# Engineering an antibody Fv against a DUF721 domain

The target is a DUF721 domain-containing protein from the Parcubacteria group: MFRSIQTRIIKRAQGLKSTALAQKNLDSVIRSFLAEEFGEVGQRLPFTVKLENKKLYVATQSKAAANELVLRSAKLARKMADNNFTIEAISVT

The starting binder is an antibody Fv: VH: EVQLVQSGAELKKPGESLKISCKASGYSFTDSWIVWVRQMPGEGLEWMGSILPQFSFARYSLSFEGRVTFSVDKSTTTAYLQWSSLKVSDSAIYYCARDPGPFPDLDGLDPWGQGTLVTVSS VL: DIVMTQSPSSLSASVGDRVTITCRASQSISNYLNWYQQKPGKAPKVLIYAASKLQSGIPSRFSGSGSGSHFTLTISSLQPEDFATYYCQEDYSIPPLTFGQGTKVEIK

HC and LC mark the binder's heavy and light chains, each numbered sequentially rather than by an antibody convention. All structures and outcomes here come from computation, and none has been measured in an experiment.

The site spans strands, loops and a helix. In the starting model, HC Trp33 and CDR-H2 cover the target's strand surface, including Thr48, Lys50, Ala59 and Thr93. CDR-H3 lies along the target helix beginning at Lys63. The LC loops meet the start of that helix, the preceding Gln61 and Ser62, and the target loop at Leu45 and Pro46.

## The heavy-chain loops on the helix and strands

The first variant, HC p.Asp107Gly, is predicted to be neutral and is not carried forward. Aspartate hydrogen-bonds to target Lys63 through its backbone, and glycine keeps that bond, which suggests that the acidic side chain adds little.

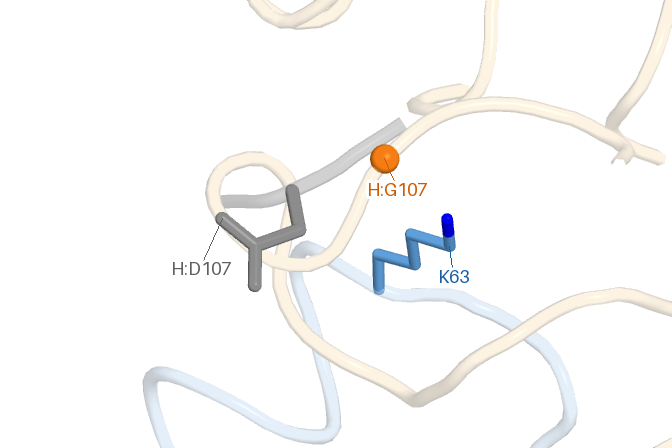
HC p.Asp107Gly beside target Lys63, with the old side chain in gray, the new in orange and the target in blue. The close-ups each come from a single predicted structure, whose polar contacts are dashed; the text follows the consensus of the predictions, so the two can differ.

With HC p.Phe55Lys, the Fv is predicted to bind more weakly. The phenylalanine rests against target Lys50, Glu52 and Tyr57, whereas the variant cannot be placed reliably. A flexible lysine may be a poor substitute for that flat packing surface.

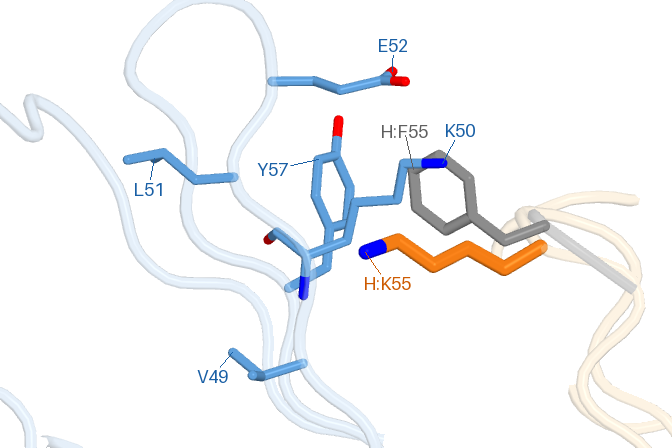
HC p.Phe55Lys laid onto the earlier pose, near target Lys50, Glu52 and Tyr57.

Pairing HC p.Gln54Leu with HC p.Pro102Leu is strongly disfavored by the calculation. Originally HC Gln54 meets target Tyr57, and HC Pro102 sits against target Ala66 and Asn67. The variant has no dependable pose, and the effects of the two leucines cannot be separated.

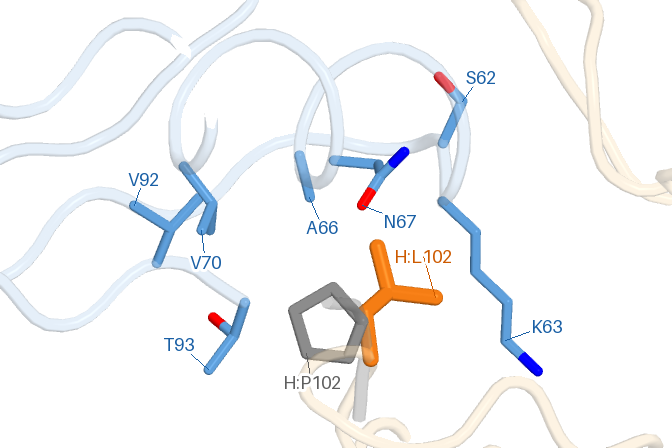
HC p.Pro102Leu among target Ala66, Asn67, Val70, Val92 and Thr93.

## Around target Ala64 and the neighboring strands

LC p.Tyr92Ile is expected to give a weaker binder. Both residues hydrogen-bond through the backbone to target Ser62 and contact Ala64, so the local contacts do not explain the decline. The cost may lie elsewhere: the backbone bond from LC Asp91 to target Ala64 disappears, along with some HC packing, although similar losses accompany the neutral swap at HC 107.

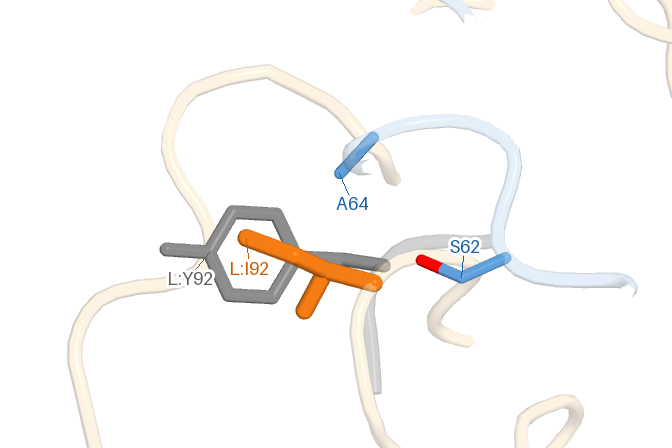
LC p.Tyr92Ile with target Ser62 and Ala64.

In CDR-L1, LC p.Tyr32Arg is predicted to destabilize the complex severely. The tyrosine covers target Ala64, and with arginine the binding arrangement becomes uncertain. A positive charge plausibly fits badly beside a small nonpolar residue and the like charge of target Lys63.

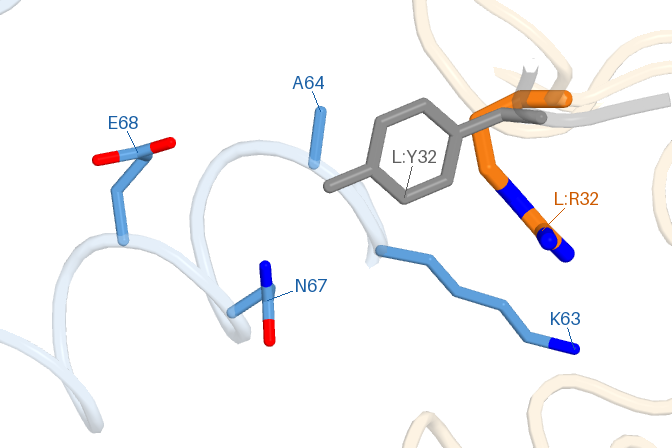
LC p.Tyr32Arg near target Lys63, Ala64, Asn67 and Glu68.

The variant HC p.Trp33His is predicted to bind much more weakly. Tryptophan lies against target Thr93, while the histidine's contacts cannot be assigned with confidence. Its smaller, more polar ring probably cannot cover the strand surface as the indole does.

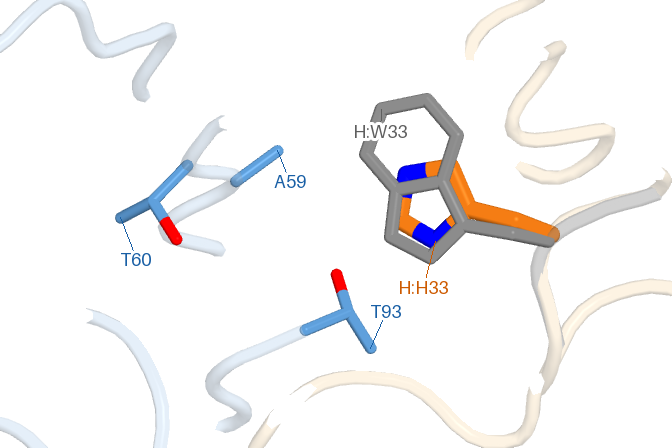
HC p.Trp33His laid onto the earlier pose, with target Ala59, Thr60 and Thr93.

The calculation disfavors LC p.Pro96Phe. Proline fits against target Gln61 and Ser62, and no reliable pose emerges after the swap. The larger ring may crowd this target loop, or CDR-L3 may need the constraint that proline supplies here.

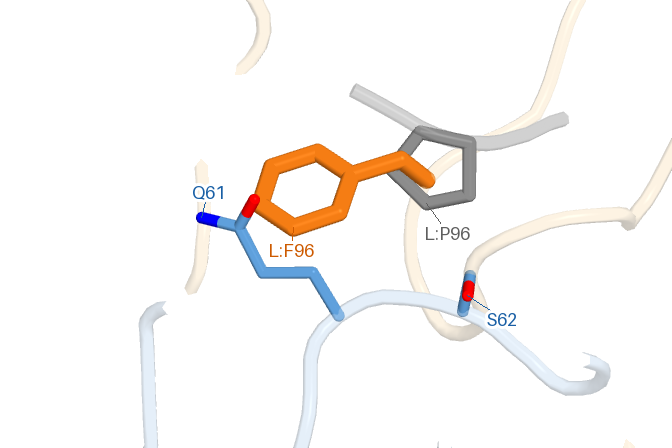
LC p.Pro96Phe laid onto the earlier pose, beside target Gln61 and Ser62.

Together, HC p.Leu106Gln and LC p.Ser93Asp are predicted to be neutral. HC Leu106 only grazes target Lys63 and Asn67, and glutamine grazes Lys63 alone. LC 93 stays at the fringe of target Ser62. Such marginal side chains appear to tolerate added polarity, and neither swap is kept.

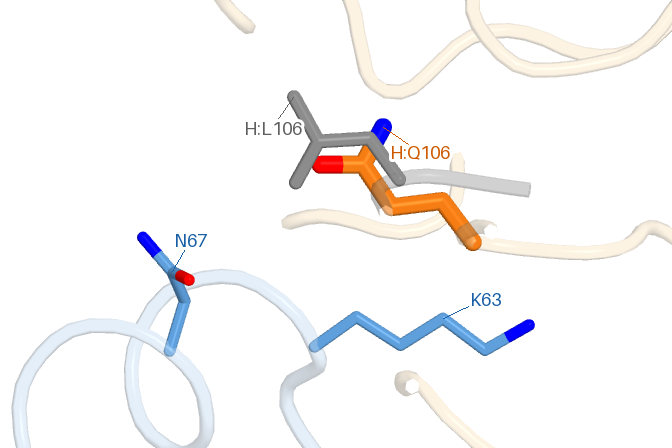
HC p.Leu106Gln near target Lys63 and Asn67.

A variant combining HC p.Trp33Gln and HC p.Phe55Tyr is expected to be a far weaker binder. The original rings cover target Thr93 and the patch around Lys50, respectively, but the new contacts are uncertain. Losing the indole is a plausible cause, given the histidine result, though neither swap is tested alone. The starting design remains the running best.

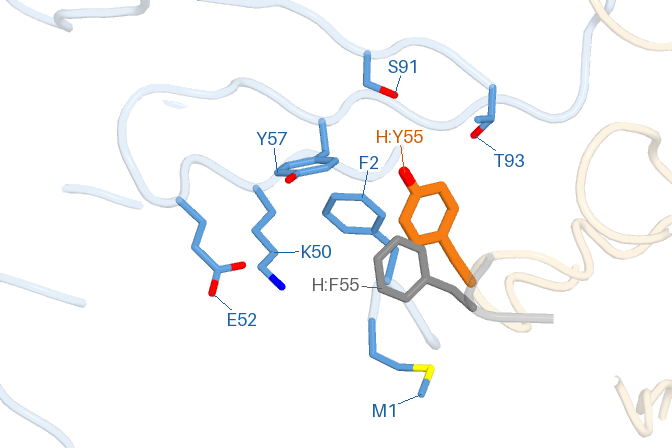
HC p.Phe55Tyr with target residues including Lys50, Glu52, Tyr57 and Thr93.

## CDR-H3 and the surroundings of target Lys63

HC p.Pro102Thr is predicted to stabilize the complex and becomes the running best. Where proline pressed on target Ala66 and Asn67, threonine only brushes Val92 and Thr93, and the pose shifts. HC Trp33 gains target Ala59, HC Phe55 gains target Thr48, and HC Phe57 gains target Pro46. In exchange, HC Leu52 leaves target Thr93, HC Phe55 leaves target Tyr57, and HC Asp99 loses its salt bridge to target Lys63.

The benefit therefore seems to come from reseating the Fv. Removing proline may not suffice, since the earlier variant with leucine here fares badly, albeit alongside another swap.

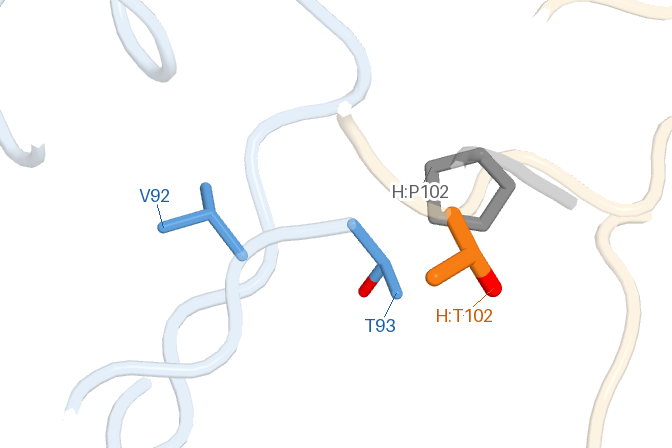
HC p.Pro102Thr near target Val92 and Thr93, with the old binder laid onto the new pose.

Adding HC p.Asp105Gly and LC p.Tyr32Arg is predicted to be highly deleterious. In the running best, HC Asp105 skims target Lys63 and LC Tyr32 now leans on that lysine. The variant cannot be positioned with confidence. Repulsion between arginine and lysine would fit the earlier result at LC 32, but the glycine may also contribute.

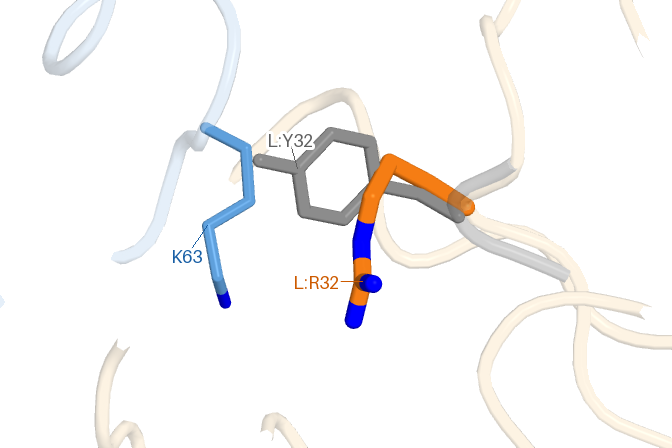
LC p.Tyr32Arg laid onto the earlier pose, beside target Lys63.

LC p.Ser93Gly leaves predicted binding about the same and is set aside. The backbone hydrogen bond to target Ser62 fades to a slight contact, and neighboring LC contacts with target Ala64 and Val41 are lost. Added packing by HC Leu52 and HC Phe55 may compensate.

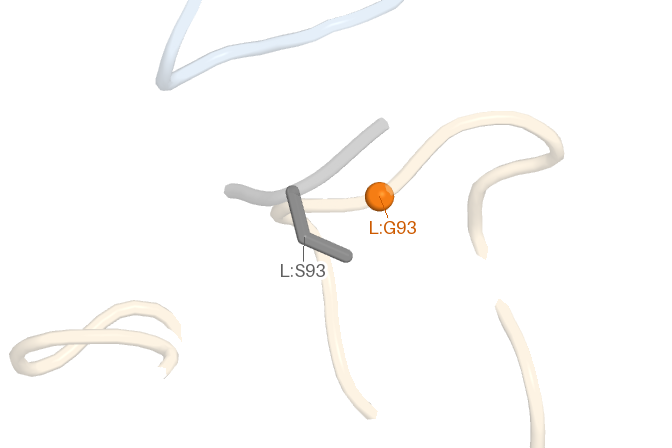
LC p.Ser93Gly, with no target residue close enough to be drawn.

The calculation neither favors nor disfavors LC p.Asp91Asn, so the running best stands. Aspartate forms a salt bridge with target Lys63, which the uncharged asparagine scarcely reaches. The ion pair apparently brings little net benefit, perhaps because both charges must shed water to form it.

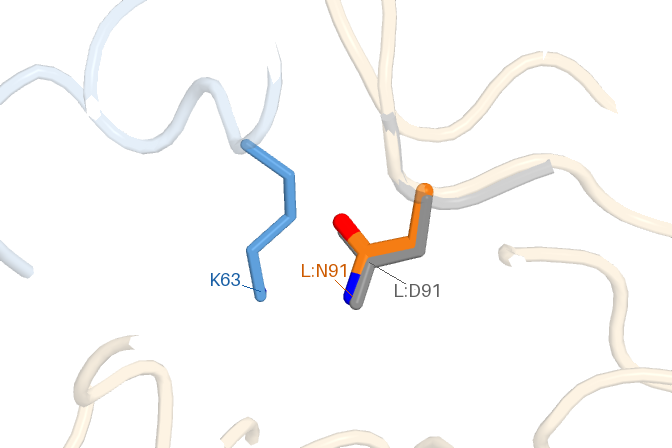
LC p.Asp91Asn beside target Lys63.

## The light-chain loops and CDR-H2

With LC p.Pro95Asn, the Fv is predicted to bind more tightly, and this variant becomes the running best. Neither residue makes a lasting contact with the target, so contacts do not explain the gain. An effect on the shape or flexibility of CDR-L3 is one possibility.

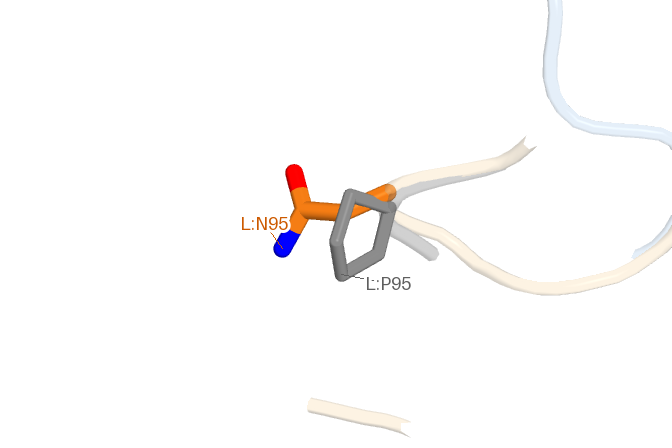
LC p.Pro95Asn, with no target residue near enough to appear.

HC p.Phe55Arg is predicted to be neutral and is not retained. Packing against target Thr48 and Lys50 gives way to a hydrogen bond with the backbone of target Val49. HC Gln54 also gains a bond to target Lys50, while HC Phe57 loses target Ala59. Polar contacts seem to offset the lost packing. The earlier lysine swap starts from a different pose, so the contrast may reflect either the side chain or its setting.

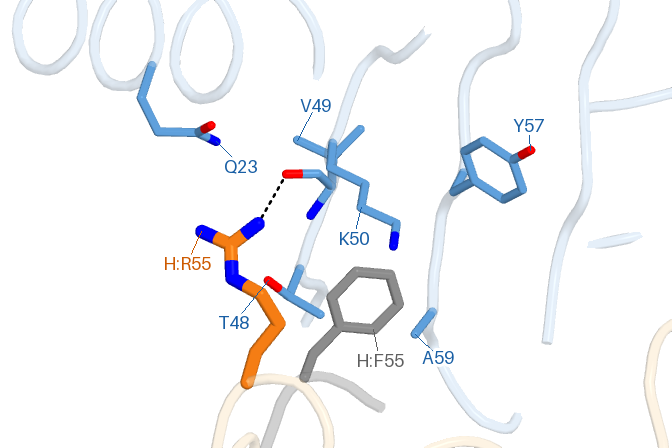
HC p.Phe55Arg with target Thr48, Val49, Lys50, Tyr57 and Ala59.

The combination of LC p.Ser93Gly and LC p.Ile94Phe is favored by the calculation and is carried forward as the running best. Glycine preserves the backbone bond to target Ser62. Phenylalanine keeps isoleucine's contacts with target Phe38, Val41 and Leu45 and extends to Ala64 and Ala65. Because the glycine swap alone is neutral in an earlier background, the likelier source of the gain is the larger ring filling this hydrophobic patch.

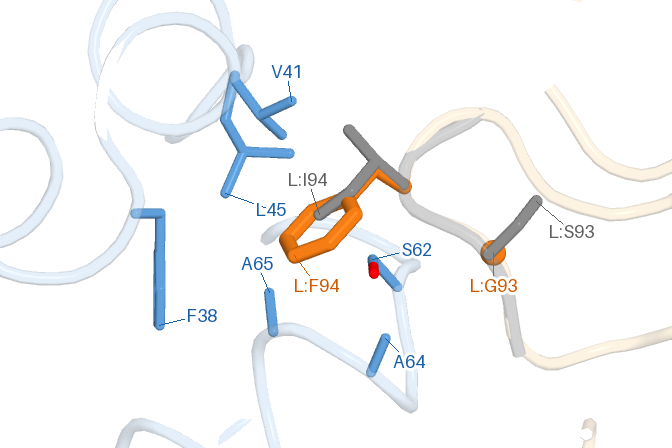
LC p.Ile94Phe and LC p.Ser93Gly with target Phe38, Val41, Leu45, Ser62, Ala64 and Ala65.

LC p.Tyr32Asp is expected to give a much weaker binder and is discarded. Tyrosine lies against target Lys63, whereas aspartate forms a salt bridge with it. Both positive and negative replacements fare badly here, so repulsion cannot be the whole explanation. The position more likely needs a broad ring against the hydrocarbon part of the lysine.

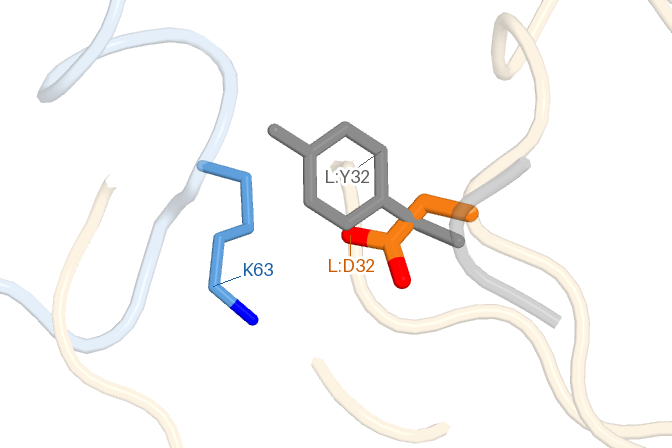
LC p.Tyr32Asp beside target Lys63.

## The whole interface

The best design carries HC p.Pro102Thr with LC p.Ser93Gly, p.Ile94Phe and p.Pro95Asn, and is predicted to bind far more tightly than the start, in a confidently modelled pose.

Its sequence is: VH: EVQLVQSGAELKKPGESLKISCKASGYSFTDSWIVWVRQMPGEGLEWMGSILPQFSFARYSLSFEGRVTFSVDKSTTTAYLQWSSLKVSDSAIYYCARDPGTFPDLDGLDPWGQGTLVTVSS VL: DIVMTQSPSSLSASVGDRVTITCRASQSISNYLNWYQQKPGKAPKVLIYAASKLQSGIPSRFSGSGSGSHFTLTISSLQPEDFATYYCQEDYGFNPLTFGQGTKVEIK

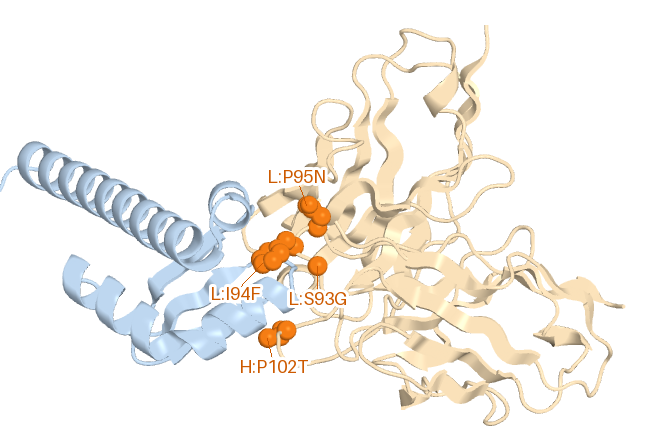
The final complex, with the target in pale blue, the binder in pale orange and side chains that differ from the start as orange spheres.

Against this target, the predictions favor aromatic packing supported by hydrogen bonds. The clearest preferences are tryptophan at HC 33, over target Ala59 to Gln61 and Thr93, and tyrosine at LC 32, against target Lys63. Phenylalanine at LC 94 appears to suit the target's hydrophobic patch around Phe38, Val41 and Leu45. LC Tyr92, at target Lys63 and Ala64, and LC Pro96, at target Gln61, are each preferred to the replacement tried. HC Phe57 and HC Phe103 also pack broadly in the model, and HC Ser50 and HC Asp99 hydrogen-bond to target Gln61, but no variant tests them.

The predictions also favor threonine at HC 102 and asparagine at LC 95 over proline, probably through loop geometry. HC 55 accepts phenylalanine or, in the shifted pose, arginine. The changes to avoid are a smaller polar residue at HC 33, a bulky ring at LC 96 and either charge at LC 32. At target Lys63, the calculation favors keeping the tyrosine's packing over adding a salt bridge.